Side-chain chemistry of a minibinder against a Tox-PL domain

A surface rich in lysine and arginine poses a double problem: each of these side chains ends in a positive charge that prefers water or an acidic partner, yet its flexible stem suits nonpolar packing. Our site, on a Tox-PL domain-containing protein from Cyanophyceae, mixes such residues with polar amides and exposed hydrophobic groups.

The target sequence is: MKWHQYFPENCPPEAAQPISGTIYRLVDNNPPTSDDFRSWREQNIDQPCPKNITECQTCGLSVFTSAAGVCNARNKVPALRKKQVALGYGNSDLGVMLNTPSRKTGNHHHTWWFPANQEPWKNFEIVNITSPD

The starting minibinder, 92 residues long, is: MKPRKLINVLIEKQKDGTYFLTIFLYDPKDKNPEFPETLELELKTLESAEEIIKALLRKGYLVEVIFENAKGETSTYTYTYEDLGKELKFNE

Computed backbone of the complex, before any changes:
């Protein structure tokens, strides 16, 4: 797989597994566009890495493996509250993911790294999921 | 007139009866604040959380609080300086 040129060495992590199954991502556009699938690093190319997170994680995308998980994160993280839920399905051509839980994002949060020549936004659609709360 | 600064606070009631408080520190230059810096505190009482919120109100912040109870239900509250004389109650 060929990653974006800004990926650090040893990124994605060796422990990351092929992305598979039902995948939820918070996006701004309906239908989702390439802008919704830009990593933090890509959007903030000249900024220092955020505190308490690795450079490698900034190169990936936040996704969730459950509807409850994505809704919980949207409810708790203020910057995510206005975003829409996009549903997609992973396969080995779309890269790898690693479970990256945190208190605010929960146990279903994953970081997803996709190959530079893929257009994953074409595999996602907006869904109307009411918050469990 | 300059808008009042908003600060976001998350309070999570834990299974052991304590509270976990998170203050989100947003950098206005961050184009995608997916990874905001946070200040995180474990508190024994809700009164301690109220004291922290009121300290922020005294500093002139508009404070938005998201409270998650033990059942995972969330509620949202917005406080201003005018709320300093009030008891701050949450739907536990």
């Amino acid at each position: 797989m060929k990653w974006h040129q800004y990926f650090p060495e040893n990124c994605p992590p060796e422990a990351a597994q092929p992305i598979s199954g039902t995948i939820y991502r918070l996006v701004d556009n309906n239908p989702p566009t390439s802008d919704d699938f830009r990593s933090w690093r890509e959007q903030n190319i000249d900024q220092p890495c955020p505190k308490n997170i690795t450079e490698c994680q900034t190169c990936g995308l936040s996704v969730f493996t459950s509807a409850a998980g994505v809704c919980n994160a949207r409810n708790k993280v203020p910057a995510l509250r206005k975003k829409q839920v996009a549903l997609g399905y992973g396969n080995s051509d779309l890269g790898v993911m690693l479970n990256t839980p945190s208190r605010k994002t929960g146990n279903h949060h994953h970081t997803w790294w996709f190959p530079a020549n893929q257009e994953p936004w074409k595999n996602f659609e907006i869904v109307n999921i009411t918050s469990p709360d | 007139m300059k808008p009042r600064k908003l600060i976001n606070v998350l309070i999570e009631k834990q299974k052991d009866g304590t509270y976990f408080l998170t203050i989100f520190l947003y950098d206005p230059k961050d184009k995608n604040p997916e990874f905001p810096e946070t200040l995180e505190l474990e508190l024994k009482t809700l009164e301690s959380a109220e004291e922290i919120i009121k300290a922020l109100l005294r500093k002139g912040y508009l404070v938005e609080v998201i409270f998650e109870n033990a059942k995972g239900e969330t509620s949202t509250y917005t406080y201003t300086y005018e709320d300093l004389g009030k008891e701050l109650k949450f739907n536990e």

All structures here are computed, and each effect on binding is a judgment drawn from a modelled interface rather than a measurement. Substitutions always refer to the binder, and each variant is compared with the parent sequence, meaning the best design up to that point.

L10→A/E37→A is predicted to make a much looser binder than the parent sequence. L10, on the first strand, rests against target K76, while loop residue E37 forms a salt bridge with target K51. The short alanines keep neither contact, and the bridge from binder E12 to K76 also disappears. Either substitution could be responsible.

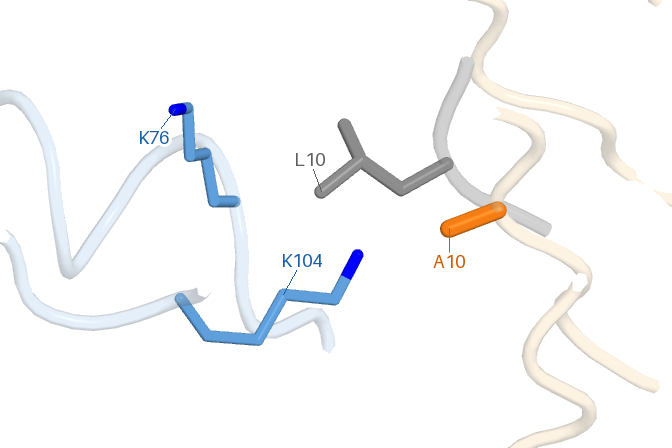
L10→A near target K76 and K104, with the old side chain gray, the new one orange and target residues blue. Throughout, dashed lines are the polar contacts of just the one model drawn; the text follows the consensus of the predictions, so the two can differ.

The N8→F/F20→Y/E37→W variant is predicted to bind less avidly than its parent. F8 keeps the contact with target P78 and adds R81, and Y20 lies against target R103 as phenylalanine does. W37, however, gives up the salt bridge to target K51, a loss that may outweigh the added packing.

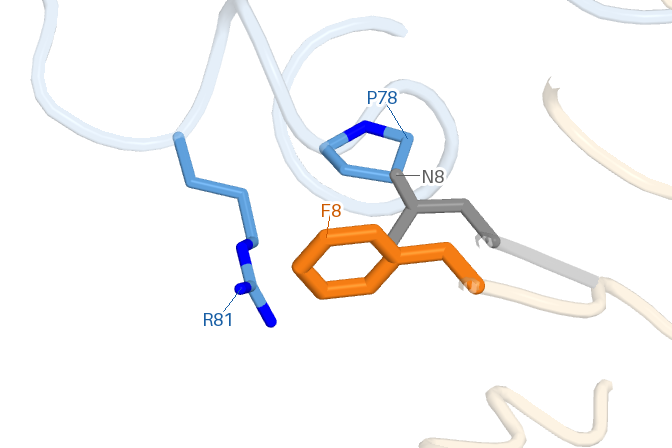
N8→F beside target P78 and R81.

D30→T/T74→R is predicted to weaken binding greatly. On the fifth strand, R74 gains a hydrogen bond to target N72, packing with N75 and a salt bridge to D133. In the loop, T30 drops the aspartate's hydrogen bonds to target W40 and N44, and binder E37 leaves target K51. New contacts in one place need not improve the whole interface.

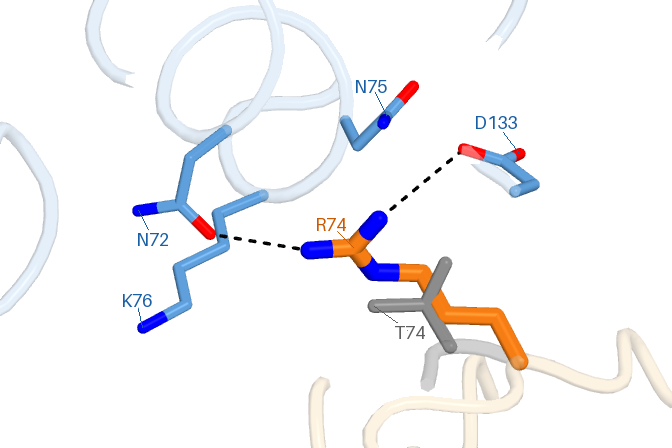
T74→R with target N72, N75, K76 and D133.

F35→T/E37→M/E68→L is expected to loosen binding considerably. The F35 ring spans target W40, P50 and I53, whereas threonine reaches only I53. M37 still lies along target K51 and L68 just grazes target K76, but neither can form the glutamate's salt bridge. Lost charge pairing and reduced nonpolar coverage are both plausible causes.

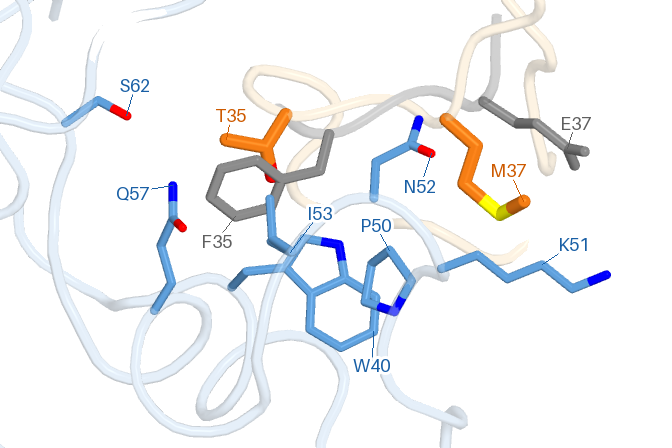
F35→T/E37→M near target W40, P50, K51 and I53.

The F24→Y/F35→I variant is expected to bind far less avidly. Y24, on the second strand, retains packing with target P78 and K104 and adds a hydrogen bond to the K76 backbone, while I35 keeps the ring's partners and adds target T58. These local contacts do not explain the result, though elsewhere binder Q14 releases target R103 and binder D30 releases W40.

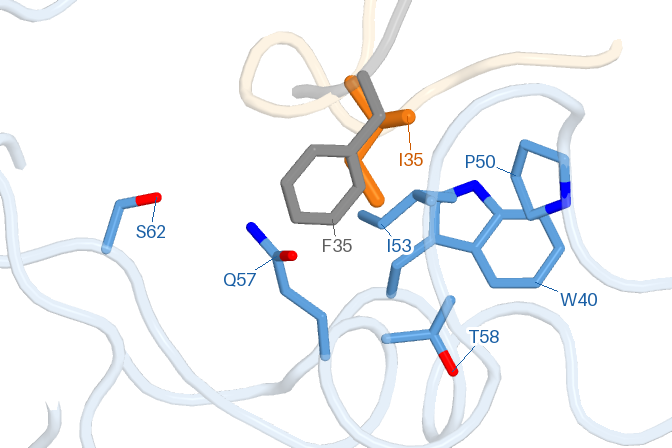
F35→I among target W40, P50, I53 and T58.

Y26→F/E34→A/F35→M sharply weakens predicted binding. Position 26 has no lasting target contact with either ring. A34 cannot make the glutamate's hydrogen bonds to target S62, and M35 holds target I53 but loses W40 and P50, suggesting a poorer fit for this loop.

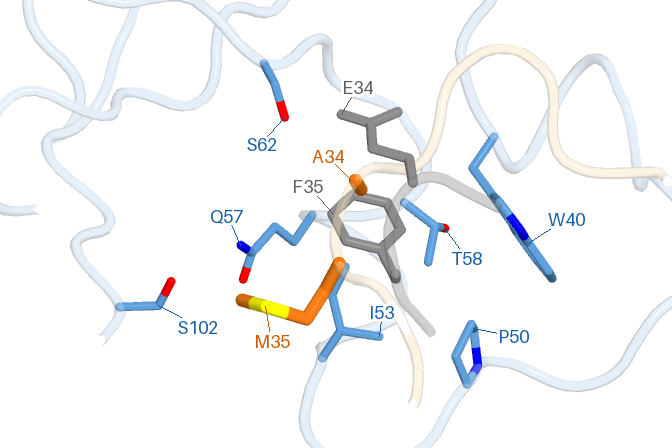
E34→A/F35→M near target W40, P50, I53 and S62.

E34→D/E68→D/E73→L is predicted to give a looser binder than the parent sequence. Aspartate keeps glutamate's charge but is one methylene shorter. D68 still bridges to target K76, whereas D34 loses the hydrogen bonds to target S62, so reach may matter at 34. L73 gives up only a glancing contact with target D133.

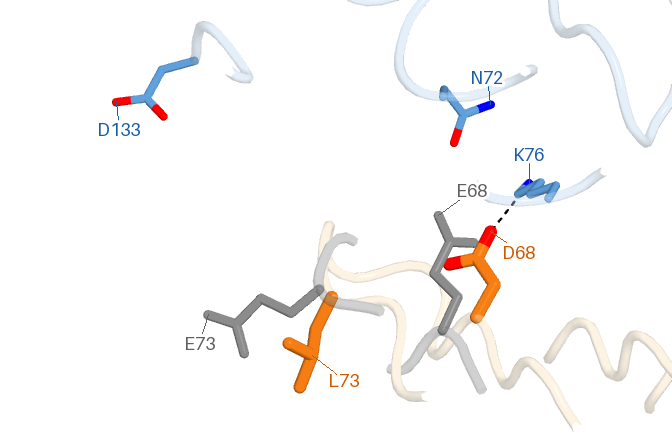
E68→D/E73→L with target N72, K76 and D133.

The E12→Y/F20→M/E73→H variant is expected to bind about as well as its parent. Y12 trades a salt bridge with target K76 for packing on R103, which M20 no longer touches, and H73 makes no regular contact. The binder shifts and gains a bridge from its E34 to target R25, perhaps offsetting the losses. The starting design remains the parent sequence.

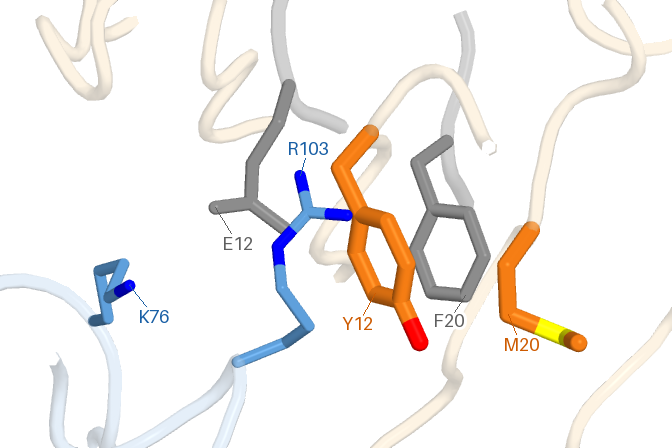
E12→Y/F20→M beside target K76 and R103.

Q14→N/T74→L is predicted to improve binding. The shorter amide at 14 preserves the hydrogen bond to target R103. Where T74 only brushes target N75 and D133, leucine settles against K76, plausibly on its nonpolar stem, although the two substitutions cannot be credited separately. Binder F24 also gains target V77, while binder D30 loses W40 and N44, so those aspartate contacts appear dispensable here. Both substitutions are carried forward.

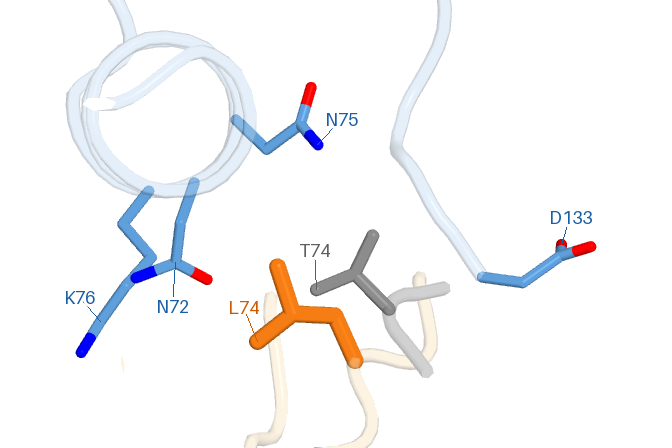
T74→L with target N72, N75, K76 and D133.

F35→H/A70→S is expected to make the binder neither tighter nor looser than this new parent. Histidine loses target T58 but still covers W40, P50 and I53, suggesting that another flat ring can serve. Position 70 has no sustained contact before or after. The pair is not retained.

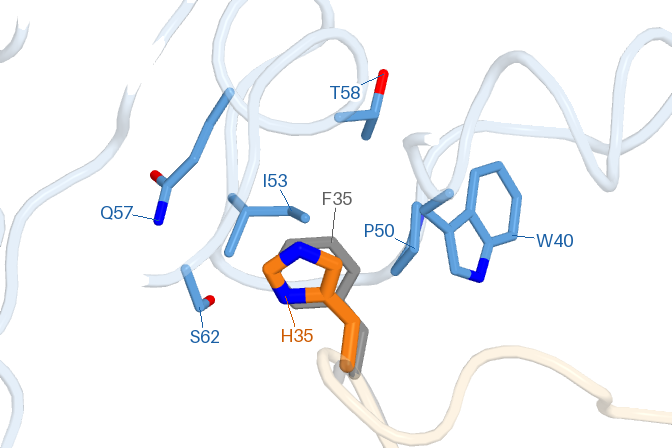
F35→H among target W40, P50, I53 and T58.

The E12→N/F20→L/E68→R variant is predicted to bind far less avidly. It cannot be placed reliably on the target, so its contacts are unknown. In the parent, E12 and E68 both pair with target K76, and F20 lies against target R103. Removing both acids and putting a positive charge near the lysine is a reasonable suspect.

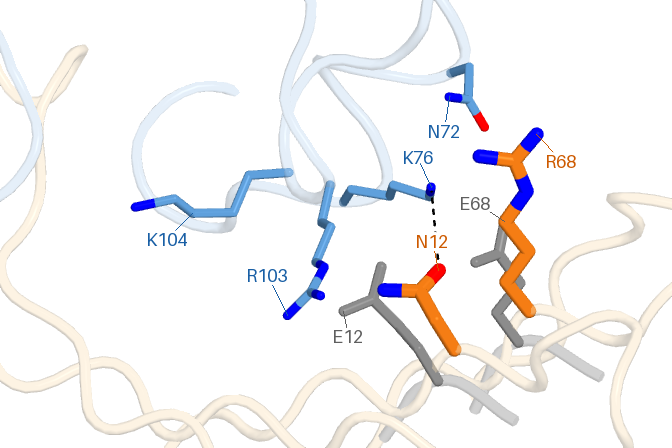
E12→N/E68→R with target N72, K76, R103 and K104.

K29→Y/P33→G/F35→H improves computed binding. K29 has no stable partner, but Y29 lies against target N44 and Q47 and makes backbone hydrogen bonds to W40 and N44. G33 largely gives up proline's packing on target A79, L80 and K83, while H35 keeps target W40 and I53. Binder N32 gains hydrogen bonds to target Q43 and the R38 backbone. Glycine's flexibility may let the loop resettle around the tyrosine, though no variant isolates either change. All three substitutions enter the parent sequence.

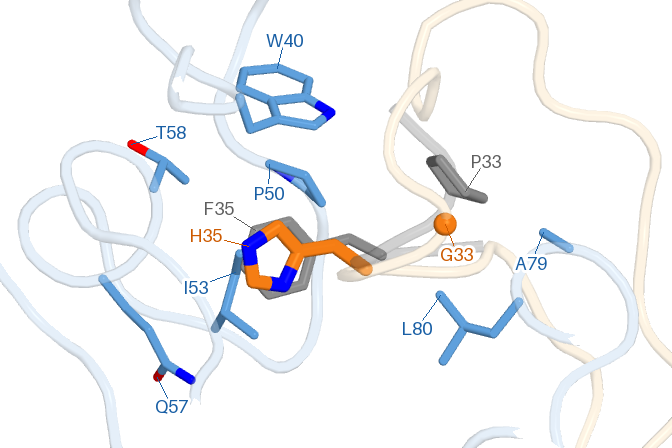
P33→G/F35→H near target W40, I53, A79 and L80.

F20→Y/I53→A is predicted to leave the binder neither tighter nor looser. Either ring at 20 rests on target R103, and the binder's own position 53 sits in a helix with no regular target contact. The parent is unchanged.

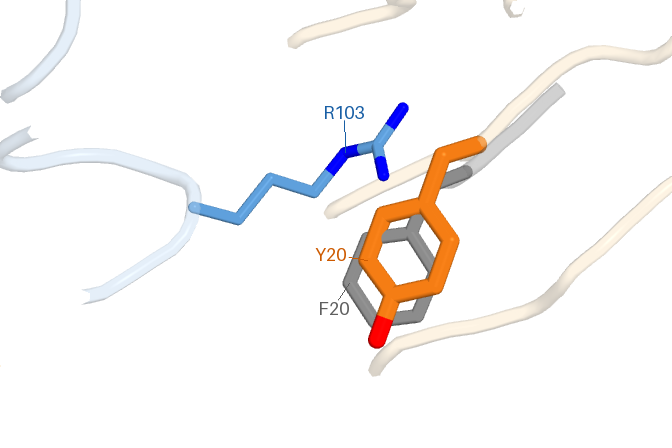
F20→Y beside target R103.

The F20→Y/T78→Q variant is expected to bind about as well as the parent sequence and is not kept. The tyrosine hydroxyl adds no new interaction with target R103, and position 78, on the fifth strand, engages the target with neither side chain.

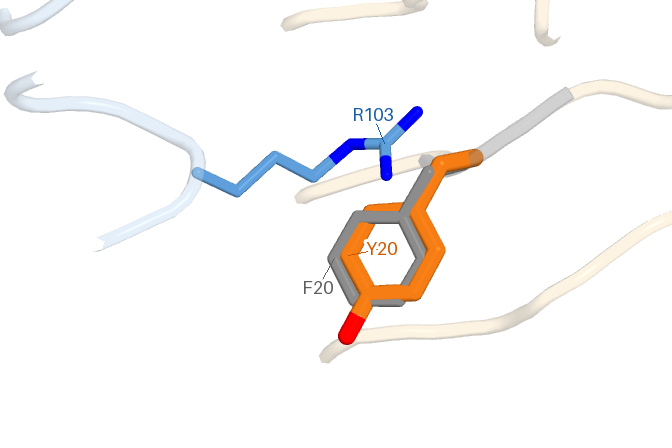
F20→Y and target R103 in close-up.

R4→K/F20→Y/E50→K has no appreciable predicted effect on binding and is also set aside. Y20 again meets target R103. Binder positions 4 and 50 lack lasting target contacts, which probably explains why even a charge reversal is tolerated.

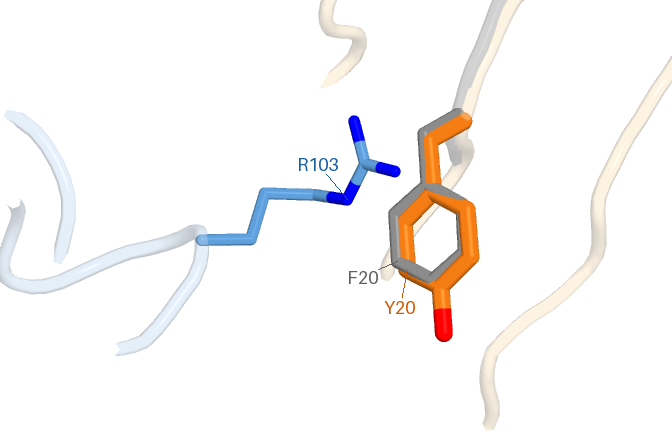
Target R103 with the binder's F20→Y substitution.

D30→R/K31→Y/N32→Y is expected to make a looser binder. R30 reaches target Q47, and Y31 keeps target Q43 while adding a backbone hydrogen bond to N44. But Y32 loses the asparagine's bonds to target R38 and Q43, and binder Y29 loses its backbone bonds to W40 and N44. The bulkier residues seem to disturb the loop's hydrogen-bond network.

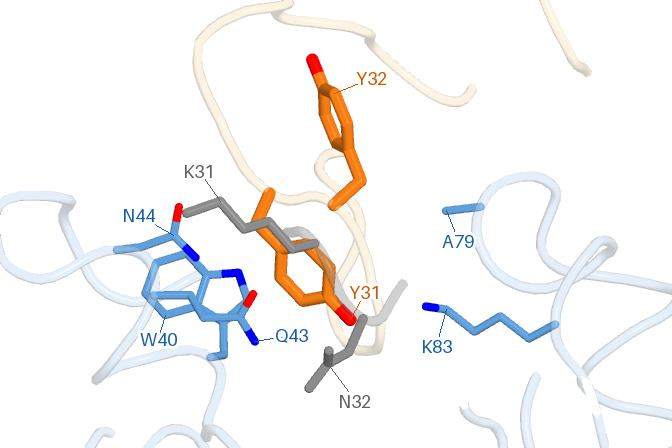
K31→Y/N32→Y near target W40, Q43 and N44, with the old binder laid onto the new pose.

The F24→K/E37→N/E40→L variant is predicted to bind much less avidly, and no dependable bound arrangement emerges. In the parent, F24 covers target V77, P78 and K104, while E37 and E40 bridge to target K51 and K104, respectively. Trading that ring for a cation while removing two acids probably harms both packing and charge complementarity.

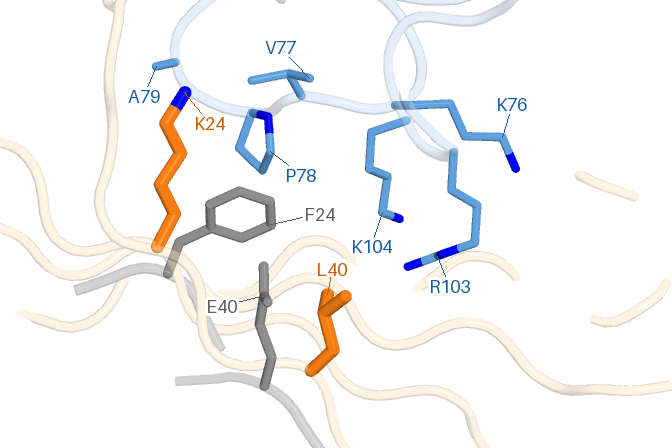
F24→K/E40→L near target V77, P78 and K104.

The best design overall carries Q14→N/K29→Y/P33→G/F35→H/T74→L. Its interface is modelled with confidence, and it is predicted to bind far better than the starting design.

Its sequence is: MKPRKLINVLIEKNKDGTYFLTIFLYDPYDKNGEHPETLELELKTLESAEEIIKALLRKGYLVEVIFENAKGELSTYTYTYEDLGKELKFNE

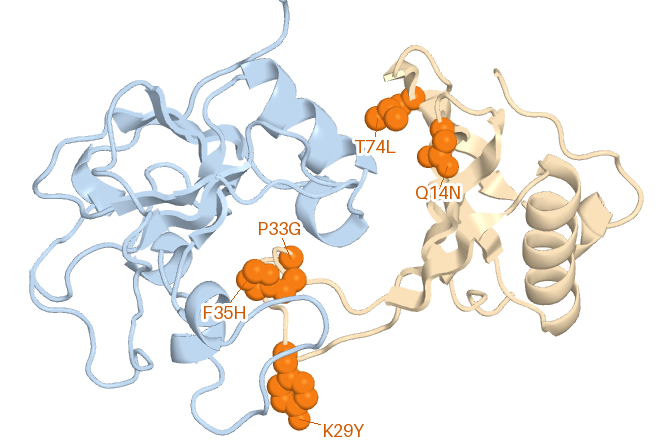
The final complex, with the target pale blue, the binder pale orange and side chains that differ from the start as orange spheres.

The predictions favor a binder whose strands meet the target's basic residues with both acids and nonpolar groups. Target K76 takes carboxylates at binder 12 and 68 together with leucines at 10 and 74. Target R103 takes an amide at 14 and either phenylalanine or tyrosine at 20. Binder F24 covers the target's V77 and P78, and glutamates at 37, 40 and 64 pair with target K51, K104 and R81.

In the binder's loop, the favored combination is tyrosine at 29, a hydrogen-bonding asparagine at 32, glycine at 33, glutamate at 34 to reach target R25 and S62, and a flat ring at 35 against target W40 and I53. Because substitutions come in groups, the warnings are inferences: avoid stripping acids from the interface, adding cations at 24 or 68, shortening 34, putting nonaromatic residues at 35, or crowding 30 to 32 with large side chains.